# Designing a minibinder for ribosomal protein bL9c

The target is large ribosomal subunit protein bL9c from Ceramiales.

Target sequence: MVKKKIEVILKKDCANIGNKNKLIKVNRGYAFNYLIPNEIAEIATKNKIKHLNMFQIIQENKLQDNQIKAEQLENNLKKIKKITVFKKVGDENYIFGNINEKDIIERILKFTGIKLNKKQIKIPSIKQIGSFQIEINLFDNKFCQLKLNIIPINI

Starting binder: SDDDEDDVSNKKMKKLLTKLVRMLVEMMEEPNISSGKLKMILKVVDILLKIVPKVLPKDKKIMKVFMDVLDDLEEQAKLLQ

This is the structural model for those sequences.
């Protein structure tokens, strides 16, 4: 006796079966006695498959756009390599105030044409002149290191 | 009074040095910098590398920071040529 299989779309992540929104073929009994009653899956109608495919294409395009932006930013940041900031210093070469993310954003914008958000830039605690590393989020969880030089203006 | 004149002249030289280095840093941050500007930057950096130790001999950490920035400018200008 040949058991019939039906197509269902997963409504939630399910271990050893698949991720949410995956189209799978399963035995009819498994679908109707377990997956559908427990709201783990739904029957894959033609319209639901069409909407699922459209959703996946949109998500793939977003990922590709973010990867392109990250690559462009990374390539341009490799060209500058370093940002130099001039600060007033007091005793023992301690700087006055903090390093401003706004100045770094404006310099990157001038060189790359890409305006970063303050949240994309992570600056360590800098209290003296010297050379430091800052971290830049390149979109989509990619990161780049950039050298930050702090030079005194009142020597 | 001779010590006062030397001190004022050295202070003026430090200000000029800082302005020149700042100007060079800002020029290197321009998009699509010309080959002519890169050659000028390399000539000025070469001169400043000789001058900084003479102007800042007692300020070792400040001298090191200026020398490091000048070395970085030289490296970047050669790379972009």
């Amino acid at each position: 006796m040949v058991k019939k299989k039906i197509e269902v779309i997963l409504k939630k992540d399910c271990a050893n079966i698949g991720n949410k929104n995956k189209l799978i073929k399963v035995n009819r009994g498994y679908a109707f006695n377990y997956l559908i009653p427990n709201e783990i899956a739904e029957i894959a109608t033609k319209n639901k498959i069409k909407h699922l495919n459209m959703f996946q294409i949109i998500q793939e395009n977003k990922l590709q756009d973010n990867q392109i932006k990250a690559e462009q930013l990374e390539n341009n940041l490799k060209k500058i390599k370093k940002i130099t900031v001039f600060k007033k210093v007091g005793d023992e070469n301690y700087i006055f105030g903090n390093i401003n993310e706004k100045d770094i954003i404006e310099r990157i914008l001038k060189f790359t044409g890409i305006k970063l958000n303050k949240k994309q830039i992570k600056i360590p605690s800098i209290k003296q002149i010297g050379s430091f590393q800052i971290e830049i989020n390149l979109f989509d969880n990619k990161f780049c290191q950039l050298k930050l030089n702090i030079i005194p203006i009142n020597i | 009074s001779d010590d006062d004149e030397d001190d004022v002249s050295n202070k003026k030289m430090k200000k000029l040095l800082t302005k020149l280095v700042r100007m060079l840093v800002e020029m290197m941050e321009e998009p699509n910098i010309s080959s002519g500007k890169l050659k000028m930057i390399l000539k000025v950096v070469d001169i400043l590398l000789k001058i900084v130790p003479k102007v800042l001999p007692k300020d070792k950490k400040i001298m090191k920071v200026f020398m490091d920035v000048l070395d970085d400018l030289e490296e970047q200008a050669k790379l972009l040529q």

All structures and binding outcomes here come from computation, not experiment.

## Mutant 1

Problem: How do binder mutations Leu56 to Phe and Lys61 to Arg affect the starting design?

Solution: Predicted binding is reduced. The larger residues keep their respective target partners, Ile155 and Ile129, but binder Lys14, Ile62 and Val65 each lose a contact, perhaps displaced by the added bulk.

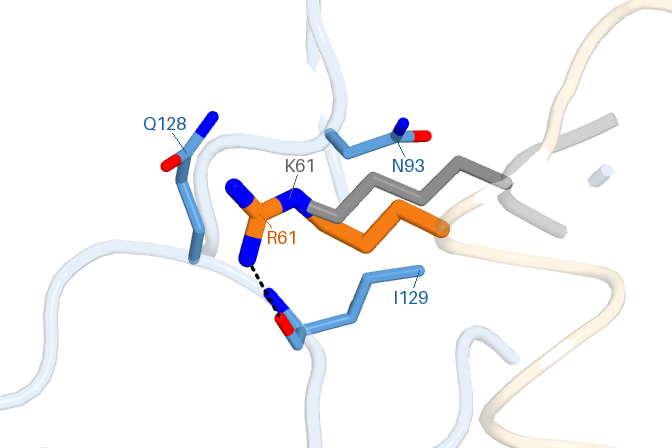
Lys61 to Arg near target Asn93, Gln128 and Ile129, with the old side chain gray, the new orange and target residues blue. In every panel, a dashed line is a polar contact in that particular model; only those that persist from model to model count as bonds in the text.

## Mutant 2

Problem: What follows from Arg22 to Ile, Leu56 to Tyr and Gln76 to Ile?

Solution: The predicted effect is strongly negative. The original residues meet target Phe86, Ile155 and Ile80, respectively, but the mutant cannot be placed reliably, leaving the cause unknown.

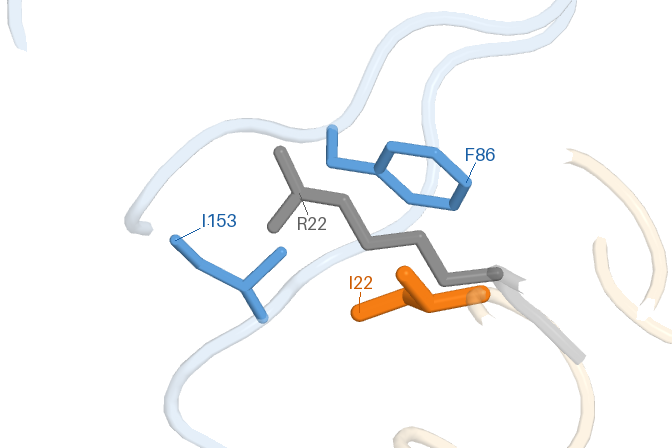
Arg22 to Ile near target Phe86 and Ile153.

## Mutant 3

Problem: What do Val21 to Ala and Asp72 to Leu do together?

Solution: This is a much poorer predicted binder, with an uncertain position. Val21 only grazes the target, whereas Asp72 forms salt bridges with target Lys82 and Lys147 and a hydrogen bond with Asn149. Leucine can make none of these, a plausible cause.

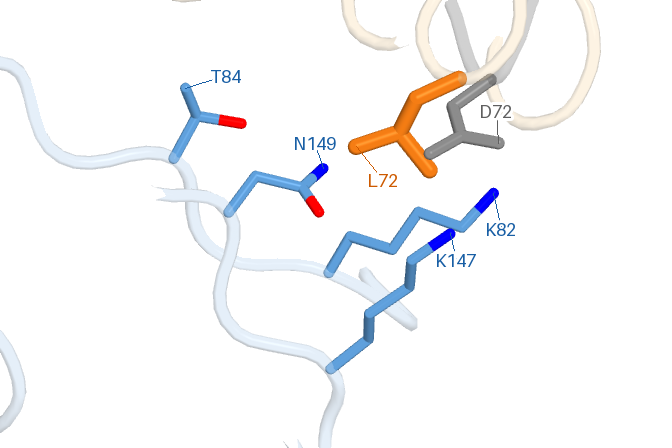
Asp72 to Leu, overlaid on the earlier design's pose, near target Lys82, Lys147 and Asn149.

## Mutant 4

Problem: How do Ile62 to Val, Val69 to Phe and Asp72 to Thr fare?

Solution: Predicted binding is reduced. The shorter Val62 loses target Asn93 and Pro152, and Phe69 trades target Asn149 for Thr84. Neutral Thr72 still touches target Lys82 but gives up both salt bridges and the hydrogen bond.

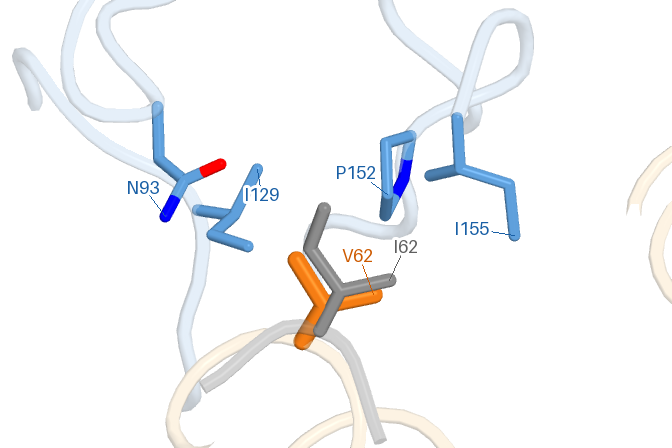
Ile62 to Val among target Asn93, Ile129, Pro152 and Ile155.

## Mutant 5

Problem: What happens with Lys61 to Asn and Ile62 to Tyr?

Solution: Predicted binding is greatly reduced, and no dependable complex emerges. Lys61 lies against target Ile129, while Ile62 nestles among target Asn93, Ile129, Pro152 and Ile155, where a ring may not fit.

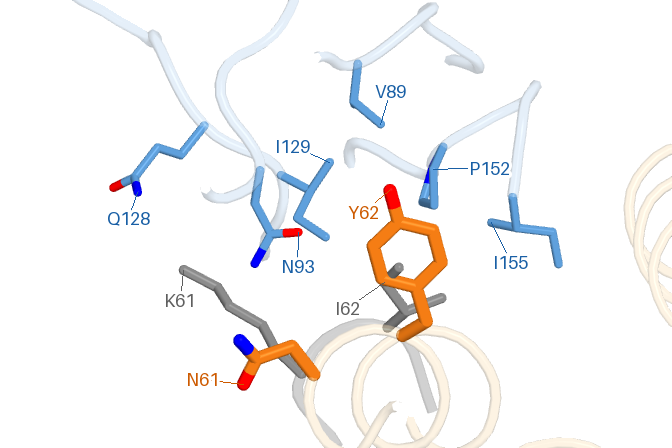
Ile62 to Tyr and Lys61 to Asn near target Asn93, Ile129 and Pro152.

## Mutant 6

Problem: What about Lys14 to Leu with Ile62 to Phe?

Solution: The predicted effect is strongly negative, with the binder's placement unresolved. A second aromatic at 62 strengthens the suspicion of crowding, although replacing Lys14, which rests on target Ile155, may contribute.

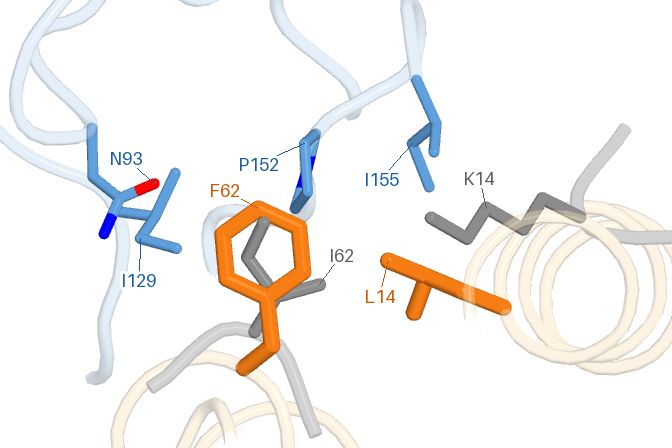
Ile62 to Phe and Lys14 to Leu near target Asn93, Pro152 and Ile155.

## Mutant 7

Problem: How do Glu29 to Met, Val65 to Ile and Phe66 to Met compare with the incumbent, the best design so far?

Solution: The mutant is a poorer predicted binder. Met29 exchanges a salt bridge with target Arg107 for packing against Arg107 and Phe111. Ile65 shifts from target Ile129 and Ile151 to Gly130, Ser131 and Asn149. Lacking a ring, Met66 keeps target Ile151 but loses Pro152 and Ile155.

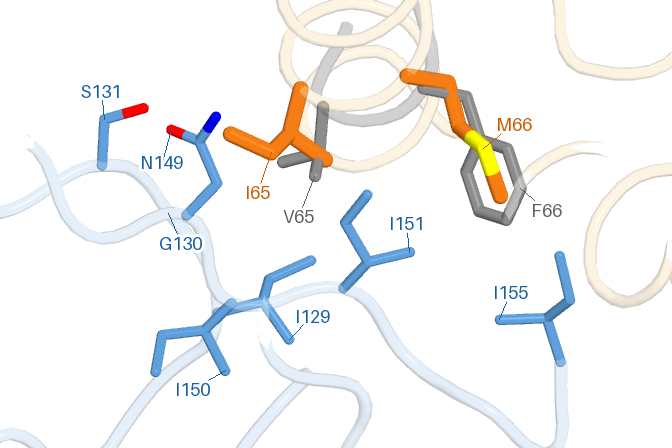
Val65 to Ile and Phe66 to Met near target Gly130, Ile151 and Ile155.

## Mutant 8

Problem: What does Thr18 to Val do alone?

Solution: Predicted binding is improved, making this the incumbent. In the first helix, Val18 keeps target Ile153 and adds Ile155. Swapping a hydroxyl for a methyl probably suits these nonpolar neighbours without adding much bulk.

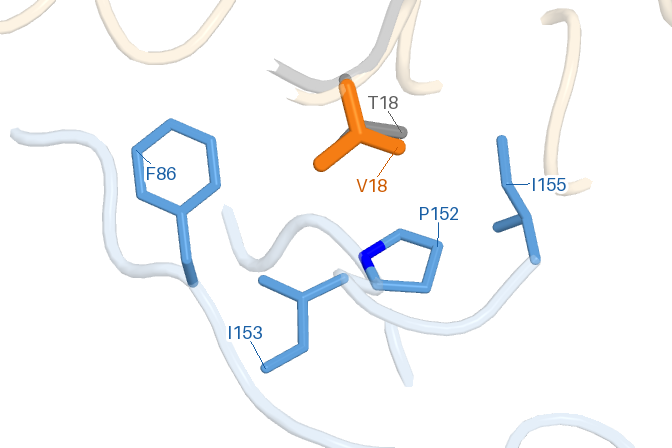
Thr18 to Val beside target Ile153 and Ile155.

## Mutant 9

Problem: What results from Lys14 to Gln, Arg22 to Ile and Val25 to Ser?

Solution: The predicted effect is negative. Ile22 retains target Phe86, but Gln14 only brushes target Ile155, and Ser25 largely withdraws from target Thr84 and Phe86. Thinner packing may outweigh new contacts from binder Pro57 and Gln76.

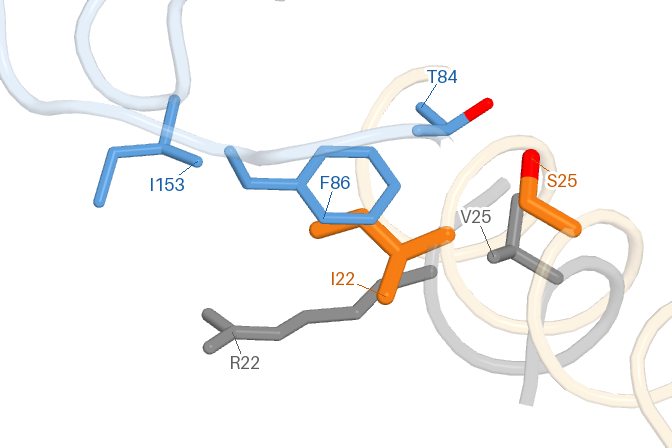
Val25 to Ser and Arg22 to Ile near target Thr84 and Phe86.

## Mutant 10

Problem: How do Lys61 to Met and Asp68 to Thr perform?

Solution: This is a better predicted binder, and both mutations carry forward. In the third helix, Met61 replaces a hydrogen bond to target Gln128 with packing and keeps Ile129, which may prefer an uncharged neighbour. Thr68 skims the target where Asp68 had no lasting contact, and binder Asp59 gains a hydrogen bond to target Asn93. Neither mutation's share is isolated.

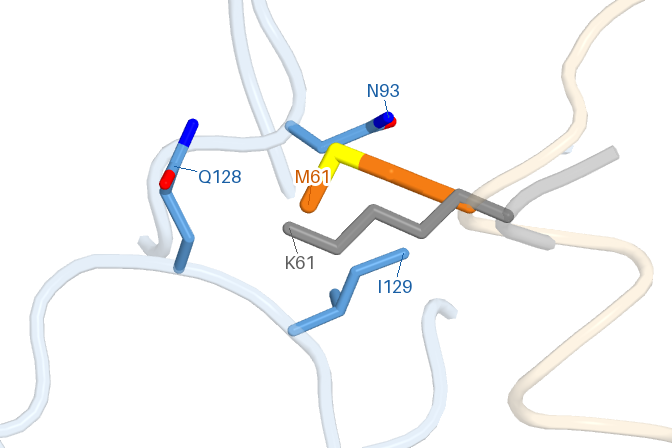
Lys61 to Met near target Gln128 and Ile129.

## Mutant 11

Problem: What comes of Arg22 to Ser, Ile62 to Gln and Phe66 to Tyr?

Solution: The predicted effect is positive, and all three join the incumbent. Ser22 still meets target Phe86. Flexible Gln62 loses target Ile129 but adds a hydrogen bond to Asn93. Tyr66 preserves the ring's packing and hydrogen-bonds to the backbone of target Pro152. These polar additions may explain the shared gain.

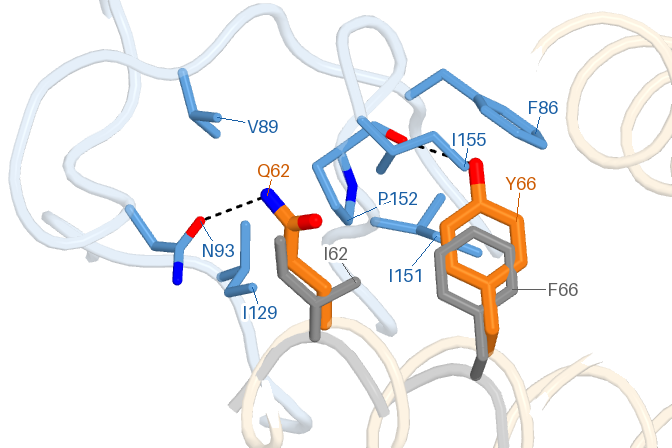
Ile62 to Gln and Phe66 to Tyr near target Asn93, Ile151 and Pro152.

## Mutant 12

Problem: Does Val21 to Thr matter?

Solution: Predicted binding is essentially unchanged, so the incumbent stays. Val21 grazes target Phe86 and Ile151, while the similarly sized threonine settles against Phe86, apparently to little effect.

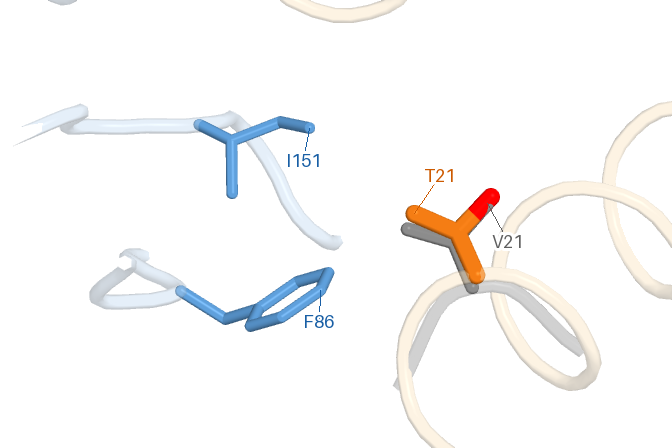
Val21 to Thr near target Phe86 and Ile151.

## Mutant 13

Problem: How do Val18 to Trp, Glu30 to Lys and Val69 to Ile fare?

Solution: Predicted binding is sharply reduced, with no trustworthy arrangement. Glu30 has no stable target partner, but Val18 sits against target Ile153 and Ile155, and Val69 against target Thr84, Asn149 and Ile151. Enlarging either valine could cause crowding.

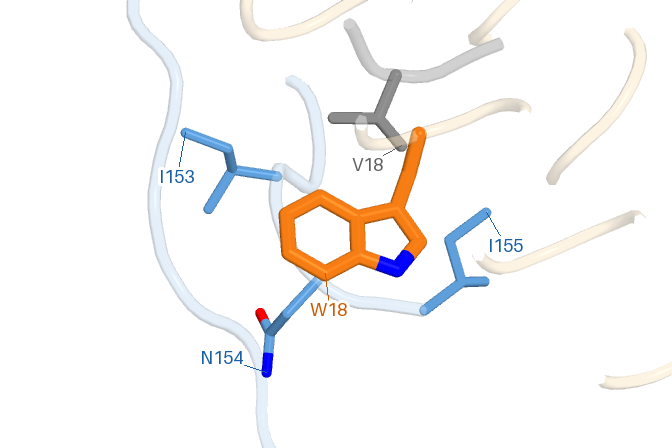
Val18 to Trp near target Ile153 and Ile155.

## Mutant 14

Problem: What do Val21 to Thr, Leu49 to Lys and Val65 to Ala do?

Solution: The predicted effect is about neutral, and none is kept. Thr21 again meets target Phe86, and second-helix position 49 holds no lasting contact either way. Ala65 keeps target Ile151 but loses Ile129, Gly130 and Pro152.

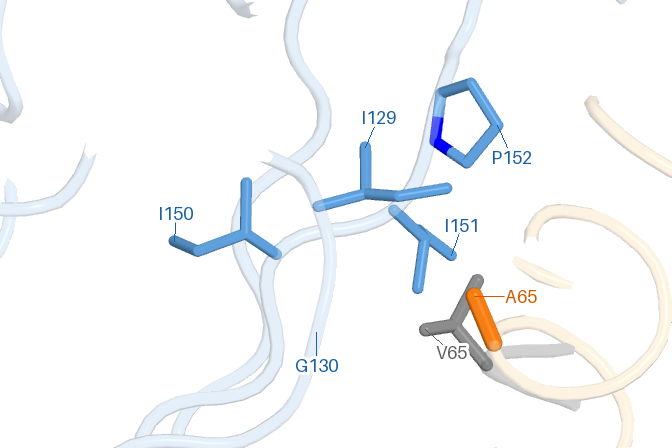
Val65 to Ala near target Ile129, Ile151 and Pro152.

## Mutant 15

Problem: What does Val65 to Ala do by itself?

Solution: Predicted binding is roughly unchanged, and the incumbent remains. Ala65 again keeps only target Ile151, while binder Asp72 gains packing against target Lys147. Valine's extra contacts appear dispensable.

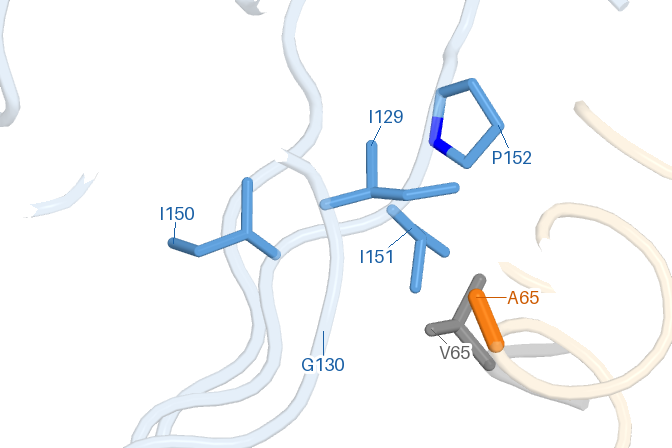
Val65 to Ala beside target Gly130 and Ile151.

## Mutant 16

Problem: What follows from Lys14 to Arg, Met28 to His and Asp72 to Leu?

Solution: The mutant is a poorer predicted binder. Arg14 keeps target Ile155. Where Met28 grazed target Phe111, histidine meets Ile80 and hydrogen-bonds to Lys82. Leu72 touches target Lys82 and Lys147 without the aspartate's polar bonds, and binder Glu75 also loses its salt bridge to Lys82. The lost charge pairing probably outweighs the gains.

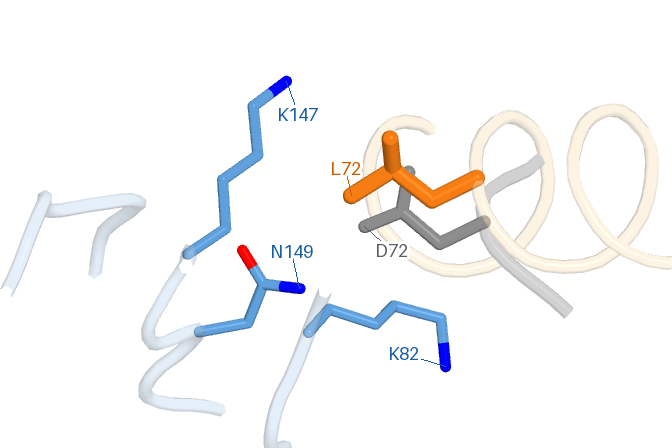
Asp72 to Leu near target Lys82, Lys147 and Asn149.

## What this target wants

Mutant 11, which includes the mutations from mutants 8 and 10, is the best design. It is a far better predicted binder than the start, with a confidently modelled interface.

Final binder: SDDDEDDVSNKKMKKLLVKLVSMLVEMMEEPNISSGKLKMILKVVDILLKIVPKVLPKDKMQMKVYMTVLDDLEEQAKLLQ

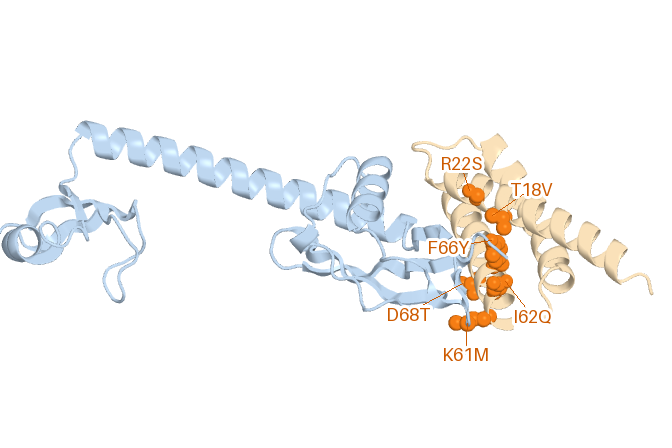
The final complex, with the target pale blue, the binder pale orange and side chains that differ from the start as orange spheres.

The predictions favor compact nonpolar Val18 against target Ile153 and Ile155, the clearest single gain. They also favor, though only in combinations, Met61 against target Ile129 and residues that both pack and hydrogen-bond: Gln62 with target Asn93, and Tyr66 with target Pro152. Binder Lys14 and Leu56 help cover target Ile155, while Val25 and Val69 meet target Thr84.

Acidic residues appear to suit the target's basic ones: binder Asp72 pairs with Lys82 and Lys147, Glu75 with Lys82, and Glu29 with Arg107. Binder position 21 tolerates threonine, and 65 alanine.

The models argue against removing the charge at 72, enlarging 69, or placing rings at 18, 56 or 62, although each was tried only alongside other mutations.